# Reading a nanobody interface on a GntR family regulator

The target was a GntR family transcriptional regulator from Actinomycetes: MPTTAQETQPGRPLREEVRDALRNRIFEGHYAPGTRLIERDLANEFNVSRLPVREALRMLRQEGLVTERATRGSVVAALSEKDVRDLFDVRESLEVLACRLAAERATPADLRRLAGLLDEASAALARGALREAQRANSEFHDTVGQIADNDFLRSALEPLQGRMHWLFRHATDLPELIQEHRELFEAIASGDPDRAAARSAQHISKYRSQFPATGTAPSQGTP

The starting binder was a 122-residue nanobody: EVQLVESGGGLVQPGRSLTLSCAASGFFVRFNTMGWYRQAPGKQRELVAAILDEETKYADSVKGRFTISRDNAKNSIYLQMNSLRPEDTALYYCALSKILDIDLGEEDYDYWGQGTQVTVSS

Folding the sequences together gives this model.
Amino acid sequence: MPTTAQETQPGRPLREEVRDALRNRIFEGHYAPGTRLIERDLANEFNVSRLPVREALRMLRQEGLVTERATRGSVVAALSEKDVRDLFDVRESLEVLACRLAAERATPADLRRLAGLLDEASAALARGALREAQRANSEFHDTVGQIADNDFLRSALEPLQGRMHWLFRHATDLPELIQEHRELFEAIASGDPDRAAARSAQHISKYRSQFPATGTAPSQGTP
Amino acid sequence: EVQLVESGGGLVQPGRSLTLSCAASGFFVRFNTMGWYRQAPGKQRELVAAILDEETKYADSVKGRFTISRDNAKNSIYLQMNSLRPEDTALYYCALSKILDIDLGEEDYDYWGQGTQVTVSS
């Protein structure tokens, strides 16, 4: 059983606690797209009855993170090639805005936190702790979104980030992506929103290149 | 617009080898369960091999002779068939499931190709 005992809040319904825990496992890649989520097994694992698990799974279906299959019950939603392209299209627009706002709104404490996450990612990579490095790298993106301080932007990004975190865990170019994040951090730290936006667009294009279109060969390398 | 297109079938003599290919579009083969099935005339369709991530599974009748593999860059899977026998004669299908489980039944596969014929005969 995972020991990531977080997200527990006094006074919250059990269904929300279970939902948050399951969502985090999906985000962290513990449950890959297509993984079966069995109510009885989850209830045993969380030491709760099946009702809060069933409700949590229903909430995750409403969020698009889980789908229902007639013969297999609840399954983590699969991602088609089109889903991946659509996710990148929307996320690119929102991430560019987030980086622009972060450059405008970051406090010195915010900048120290971002730099710390990059240092954590680099240190973990140097030790060969790849999952730890990937987690810190992903948390960098989430933190930029938090610094942007726009509730509608955060709401729109949240369900996209869960799917993107999983996809990104299979990137084969983690050292380069961490370096891209350092360059993005420098743009944000400069306080220049236009530089941060431009650097963000370049950074997202790098992520997108990890998932080329299937059935075609357009390896054009657009800047 | 999901397509699975098999190729590489043909007529071969017993004891020879053949490689089947399946090119997929619409889903990434690296993120899904993929399988090869075959159907001989008058028989039910049967699993030949499956691949999910780094796991593979084979029917007992083909173990040691057939190898399933994946090429993520081409978004394709392959079936290397060695030491072919007349009983390997069948229409071979590529299949994709959105469920991540190496032990799926035929009903759990979501997309199927049209099949490529393999005939093993003197």
């Amino acid at each position: 059983m995972p020991t990531t005992a977080q997200e527990t809040q006094p006074g919250r319904p059990l269904r929300e606690e279970v939902r948050d825990a399951l969502r985090n496992r999906i985000f962290e890649g513990h449950y890959a797209p297509g993984t079966r989520l069995i109510e009885r097994d989850l209830a045993n694992e969380f030491n709760v009855s099946r009702l809060p698990v069933r409700e949590a799974l229903r909430m995750l279906r409403q969020e698009g993170l889980v789908t229902e299959r007639a013969t297999r019950g609840s399954v983590v939603a699969a991602l088609s090639e089109k889903d991946v392209r659509d996710l990148f299209d929307v996320r690119e627009s929102l991430e560019v805005l987030a980086c622009r706002l972060a450059a405008e709104r970051a406090t010195p404490a915010d900048l120290r936190r971002l730099a710390g996450l990059l240092d954590e990612a680099s240190a973990a990579l140097a030790r060969g702790a790849l999952r730890e490095a990937q987690r810190a790298n992903s948390e960098f993106h989430d933190t930029v979104g938090q610094i942007a301080d726009n509730d509608f932007l955060r709401s729109a990004l949240e369900p996209l980030q869960g799917r993107m975190h999983w996809l990104f865990r299979h990137a084969t170019d983690l050292p380069e992506l961490i370096q891209e994040h350092r360059e993005l951090f420098e743009a944000i730290a400069s306080g220049d929103p236009d530089r941060a936006a431009a650097r963000s667009a370049q950074h997202i294009s790098k992520y997108r290149s990890q998932f080329p279109a299937t059935g075609t060969a357009p390896s054009q390398g657009t800047p | 617009e999901v397509q699975l297109v098999e190729s590489g079938g043909g007529l071969v003599q017993p004891g020879r080898s053949l490689t089947l290919s399946c090119a997929a579009s619409g889903f990434f083969v690296r993120f899904n369960t993929m399988g090869w099935y075959r159907q001989a005339p008058g028989k039910q369709r049967e699993l030949v091999a499956a691949i999910l991530d780094e796991e593979t599974k084979y029917a007992d009748s083909v173990k040691g002779r057939f190898t399933i593999s994946r090429d993520n860059a081409k978004n394709s899977i392959y079936l290397q068939m060695n030491s072919l026998r007349p009983e390997d004669t069948a229409l071979y299908y590529c299949a994709l499931s959105k469920i991540l489980d190496i032990d799926l039944g035929e009903e759990d596969y979501d997309y199927w190709g049209q099949g490529t014929q393999v005939t093993v005969s003197s």

The site had two main parts. The binder's CDR1 loop lay against target Leu79 to Val84 and a largely hydrophobic patch of Trp166, Leu167, His170 and Phe211. CDR3 covered the target loop around Gly34 and the positively charged Arg69 and Arg72. Numbering is sequential along each chain and follows no antibody scheme.

Nothing was measured experimentally: all structures and binding effects are computational predictions. Each candidate was made from the best design so far, called the working design, and compared with it.

## CDR3 beside target Gly34 and Arg72

The first candidate carried L100Y, and predicted binding moved upward. Binder Leu100 had rested against target Pro33 and Gly34. Tyrosine met Ala32 and Gly34 and formed a backbone-to-backbone hydrogen bond with Gly34. Glycine leaves its backbone exposed, and a closer fit there may have outweighed the polar contacts lost at binder Arg30, Asp101 and Asp108. Tyr100 was carried forward.

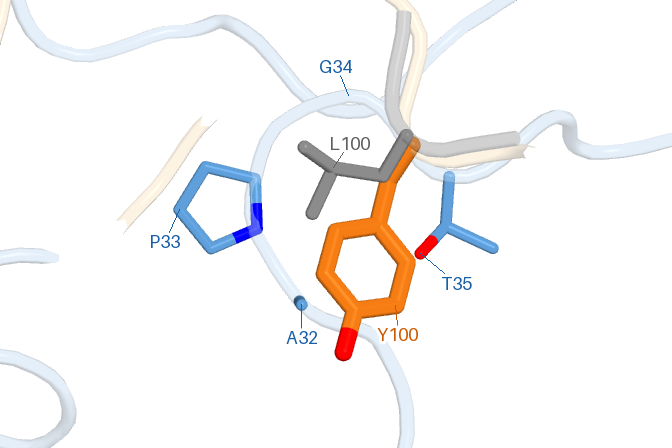
L100Y beside target Ala32 to Thr35, with the old side chain in gray, the new one in orange and target residues in blue. Here and below, any dashes link polar atoms that lie close in one sampled model; a bond that most other predictions lack is treated as absent in the text.

The L104Q variant was predicted to bind about as well as the working design. Binder Leu104 had only grazed target Arg72, and glutamine found no lasting partner. Small gains in contact elsewhere made no evident difference, and leucine stayed.

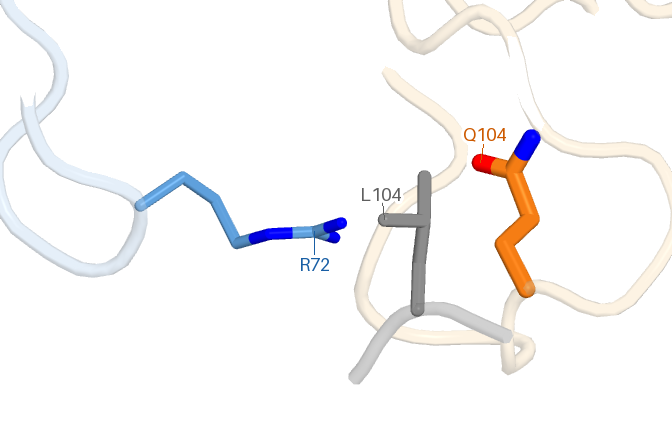
L104Q near target Arg72.

## Along CDR1 and across to CDR3

R30M seemed to help predicted binding. Binder Arg30 had by then only brushed target Gln210, whereas methionine settled against Ala171. Binder Phe31 also gained contact with target Leu167, and binder Asp101 and Asp103 engaged target Arg72. A flexible, uncharged side chain plausibly suited this hydrophobic edge better than a charge with little to do. Met30 joined the working design.

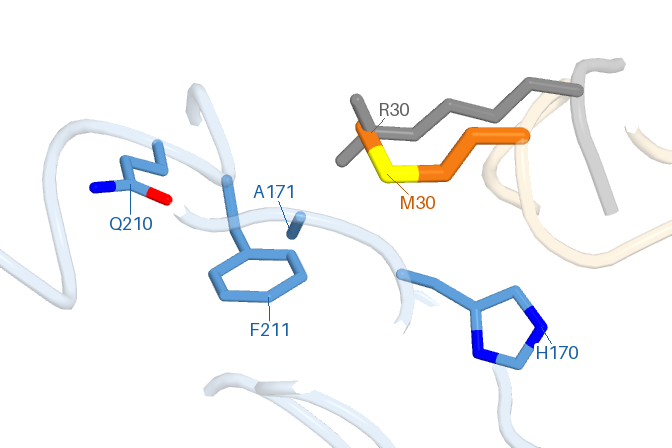
R30M among target His170, Ala171, Gln210 and Phe211.

With G26H, computed binding went down. Binder Gly26 had held target Glu81 through backbone hydrogen bonds. Histidine kept the bond between the two backbones and reached target Ser80 and Thr214, but lost the other bond to Glu81. Glycine may allow a backbone geometry that larger residues disturb, and it was retained.

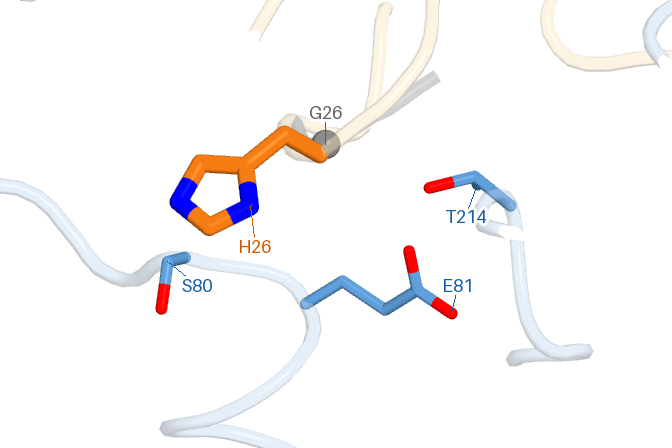
G26H beside target Ser80, Glu81 and Thr214.

The candidate combining F27Y, K98R and Y100R was a better predicted binder than the working design. Binder Tyr27 kept phenylalanine's contacts with target Leu79 and Ser80. Arg98, like lysine, lay against target Ala78, although its charge sat near that of target Arg69.

Binder Tyr100 had by now also reached target Trp166 and His170. Arginine preserved the Gly34 and Trp166 contacts while giving up Ala32 and His170. Elsewhere, binder Met30 gained target His170, and binder Ile99 gained target Val75. All three mutations were kept, though none could be credited alone.

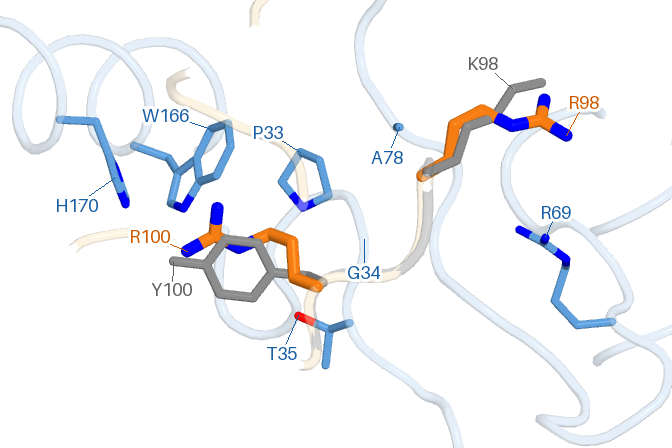
Y100R and K98R with target residues including Gly34, Arg69, Ala78, Trp166 and His170.

## The charged stretch of CDR3

E107T seemed not to matter for modelled binding. Binder Glu107 had leaned on target Thr71, which the shorter threonine scarcely reached, suggesting that this contact contributed little. Glu107 remained.

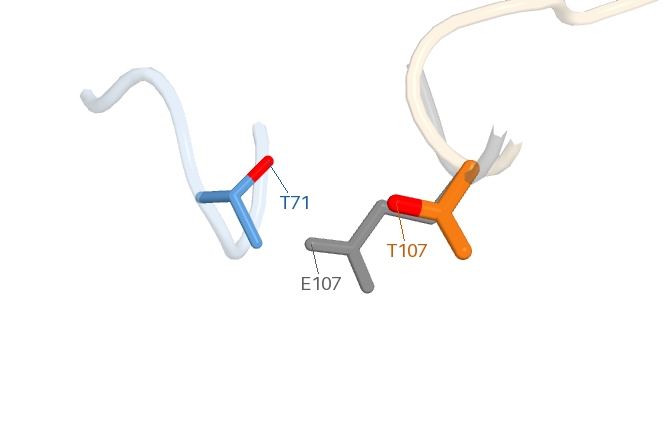
E107T next to target Thr71.

For R100Q, the predicted direction was downward. Glutamine kept the backbone bond to target Gly34 and added a hydrogen bond to the backbone of Pro33, but lost arginine's contact with Trp166. Arginine's long chain and flat, charged tip suit aromatic neighbours, which may explain its advantage. The mutation was dropped.

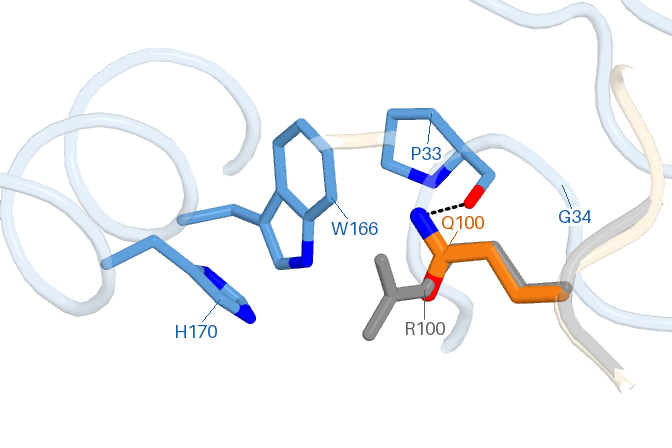
R100Q with target Pro33, Gly34, Trp166 and His170.

The variant with D53E, L104D and D108F was expected to bind worse than the working design. Binder position 53 stayed at the fringe of target His170, while Asp104 formed new salt bridges with target Arg36 and Arg72. Phe108, however, lacked aspartate's hydrogen bond to target Thr71 and its salt bridge to Arg72. Binder Asp101 and Asp103 also lost their bonds to Arg72, and binder Met30 left target His170. Disruption of the polar network may have outweighed the new pairings, but the mutations were not separated, and none was kept.

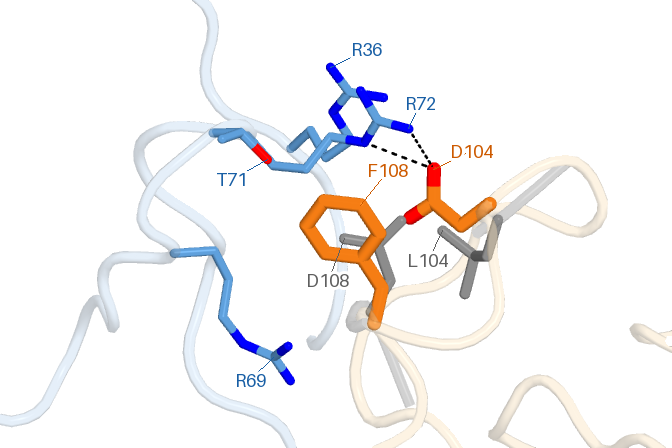
D108F and L104D facing target Arg36, Arg69, Thr71 and Arg72.

D108E appeared to make little difference to predicted binding. The longer acid kept its backbone bond to target Arg69 but left Thr71 and Arg72 to pair with Arg36. Binder Ile99, Asp101 and Asp103 lost contacts with Arg72 too. This basic surface apparently accepted more than one arrangement of negative charge. Asp108 stayed.

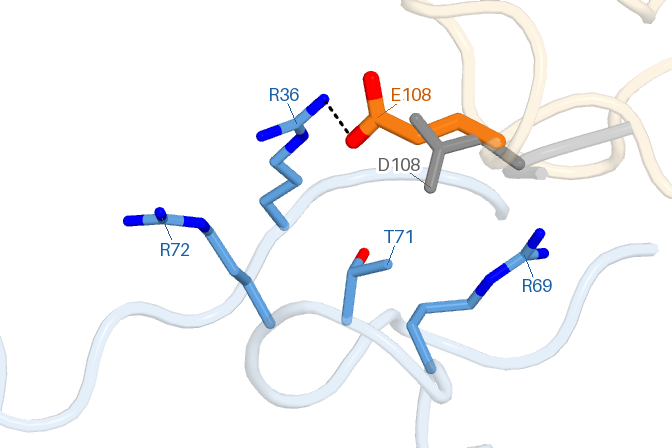
D108E among target Arg36, Arg69, Thr71 and Arg72.

D103Y moved computed binding in neither direction. Both residues bonded to target Arg72 through the binder backbone, which probably explains why such different side chains fared alike. The working design was unchanged.

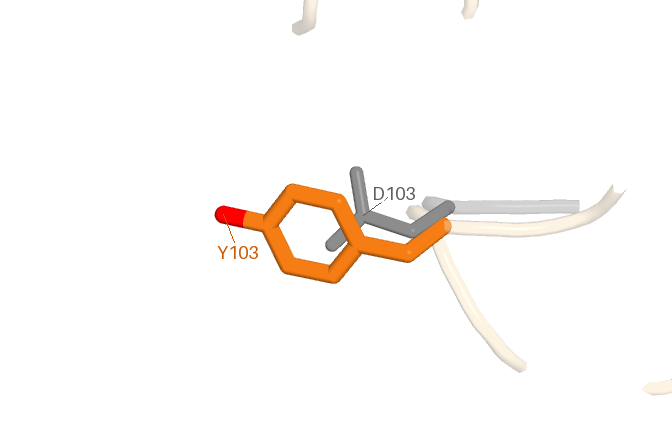
D103Y, with no target residue close enough to be drawn.

## CDR1 and CDR3 around the target's helices

The candidate with F31Y, R100E and L104I was a far worse predicted binder than the working design. Binder Phe31 had occupied the hydrophobic patch, Arg100 had spanned target Gly34 and Trp166, and Leu104 had been peripheral. The new complex could not be modelled reliably, so its contacts were unknown. A buried hydroxyl at 31 or the reversed charge at 100 could have contributed. All three mutations were discarded.

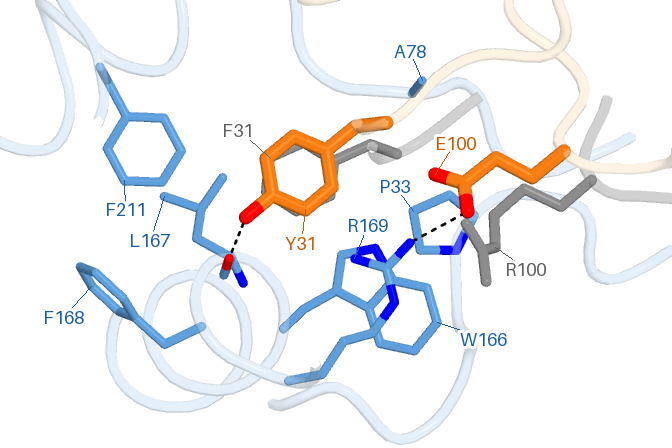
F31Y and R100E with target residues including Pro33, Trp166, Leu167 and Phe211.

G26K seemed to hurt predicted binding severely. Glycine had supplied backbone bonds to target Glu81, but with lysine there was no trustworthy placement of the binder to inspect. Together with the histidine result, this suggested little tolerance for a large side chain here. Gly26 stayed.

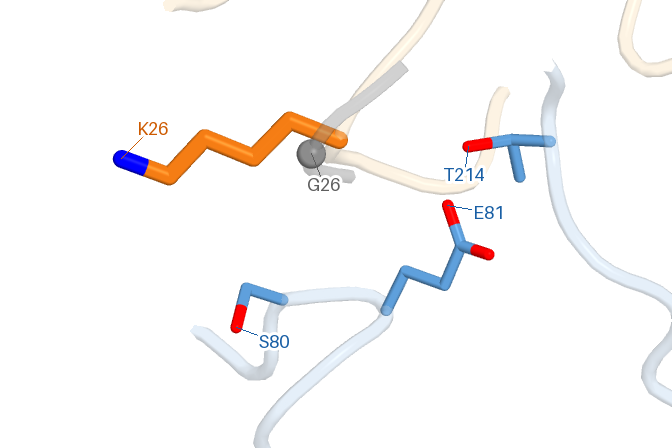
G26K near target Ser80, Glu81 and Thr214.

After I99M, modelled binding stayed about level. Methionine touched target Arg69, Arg72 and Val75 just as isoleucine had, although binder Asp101 lost its salt bridge. Either hydrophobic side chain seemed able to cover this surface, and Ile99 was retained.

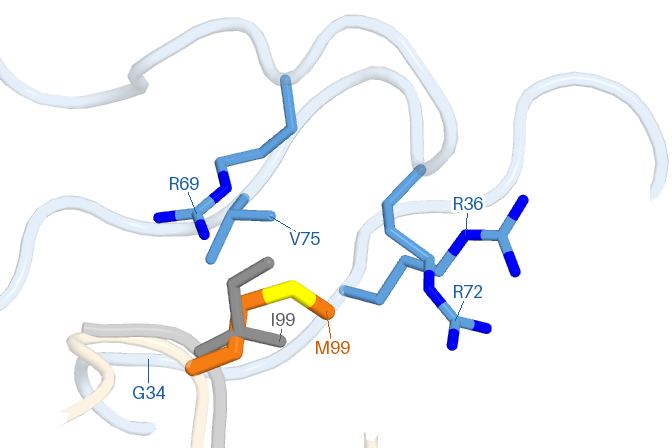
I99M with target Gly34, Arg36, Arg69, Arg72 and Val75.

The F31L variant was predicted to bind better than the working design. Leucine contacted the same target residues as phenylalanine: Trp166, Leu167, His170 and Phe211. Binder Asp53 in CDR2 gained a hydrogen bond to His170, while framework Asn75 lost one to target Glu81. The smaller hydrophobic side chain may have fitted more easily and let CDR2 approach. Leu31 was carried forward.

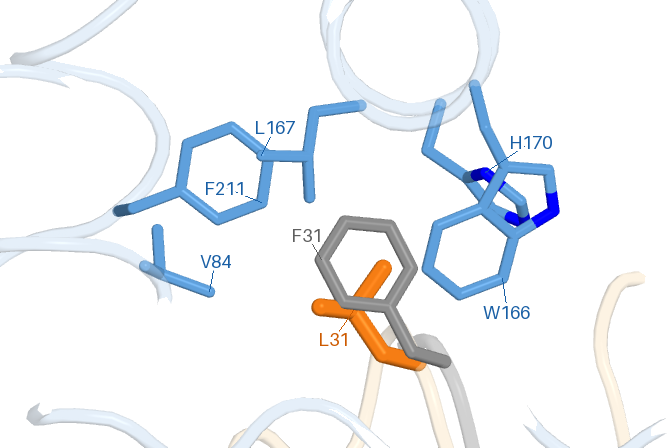
F31L among target Val84, Trp166, Leu167, His170 and Phe211.

R100Q, tried in this new background, seemed to hurt computed binding. Binder Arg100 now hydrogen-bonded to target His170 as well as touching Trp166. Glutamine lost both and held only Gly34, again suggesting that reach toward the helix mattered. Arginine was kept.

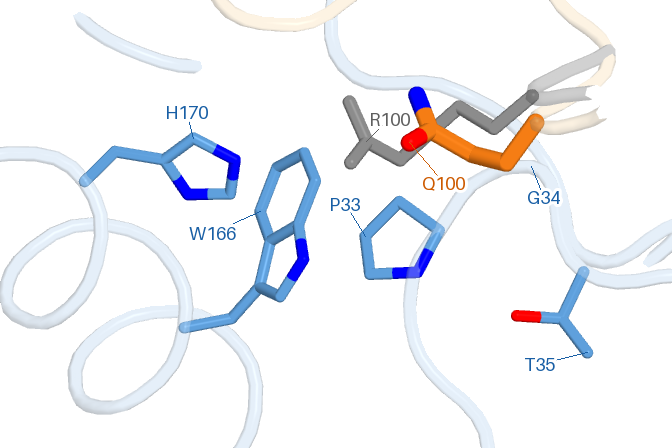
R100Q beside target Pro33 to Thr35, Trp166 and His170.

Together, Y27F, M30F and R98P sent predicted binding downward. Binder Phe27 kept target Leu79 and Ser80, and Phe30 added target His170 to methionine's contact with Phe211. Pro98 only skimmed target Gly34, Arg69 and Ala78, whereas arginine had rested against Ala78. Proline's constrained backbone was a plausible cause, though it was not tested alone. The candidate was set aside.

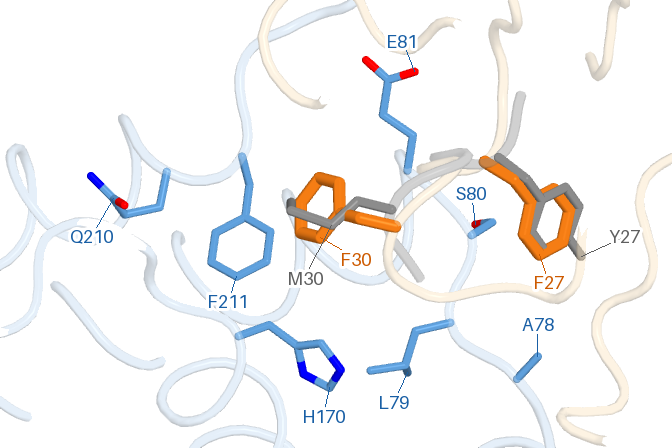
Y27F and M30F with target residues including Leu79, Ser80, His170 and Phe211.

The variant carrying F28N, R98M and G105D was expected to bind far worse than the working design. Binder Phe28 had nestled against target Glu81, Val84 and Phe211, but asparagine met Pro218 instead, and the binder shifted. Met98 kept target Ala78, Asp105 paired with target Arg72 where glycine had hardly reached, and CDR3 gained contacts with target Arg36. Meanwhile, binder Gly26, Met30 and Leu31 lost contacts with target Glu81, Phe211 and Trp166, respectively. Removing the aromatic ring may have unseated CDR1, though the other mutations could have contributed. None was adopted.

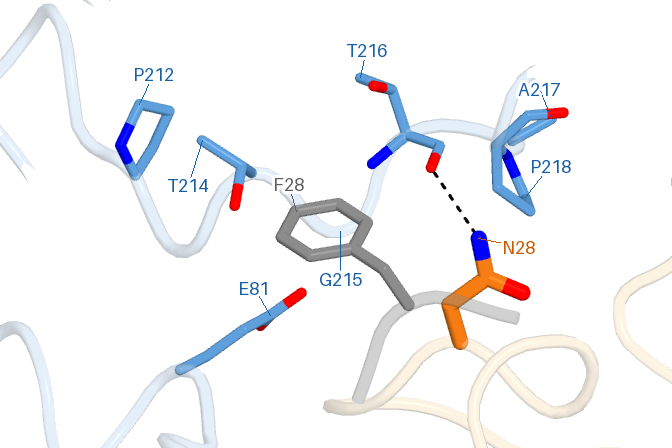
F28N with target Glu81, Pro212 and Thr214 to Pro218.

## The whole interface

The best design carried F27Y, R30M, F31L, K98R and L100R relative to the start, and its predicted binding was far better.

Its sequence was: EVQLVESGGGLVQPGRSLTLSCAASGYFVMLNTMGWYRQAPGKQRELVAAILDEETKYADSVKGRFTISRDNAKNSIYLQMNSLRPEDTALYYCALSRIRDIDLGEEDYDYWGQGTQVTVSS

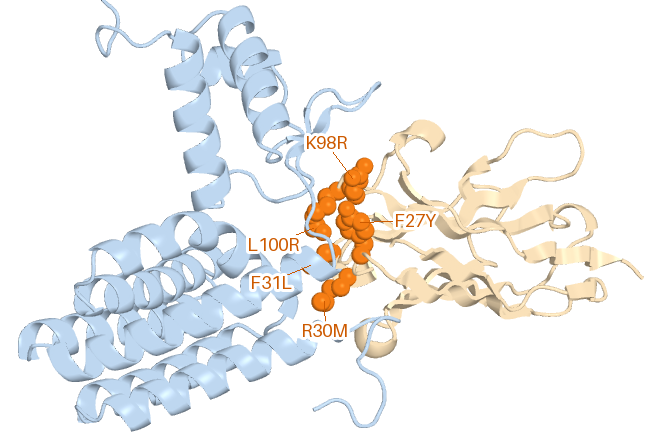
The final complex, with the target in pale blue, the binder in pale orange and side chains that differ from the start as orange spheres.

In the binder's CDR1, the predictions favored glycine at 26 beside target Glu81, followed by a mostly hydrophobic face. That meant aromatic rings at 27 and 28, methionine over arginine at 30, and leucine over phenylalanine at 31, in the patch around target Trp166 and Phe211. Support for the two rings came only from contacts and combined mutations.

In CDR3, they favored arginine over glutamine at 100, linking target Gly34 to Trp166 and His170, and accepted isoleucine or methionine at 99. Acids at binder 101, 108 and 110 complemented the target's arginines, while 103, 104 and 107 tolerated the single substitutions tried. The predictions argued against large side chains at 26 and, less certainly, against a small polar residue at 28, proline at 98, an acid at 100 or loss of the acid at 108. Extra salt bridges did not rescue candidates that gave up established contacts.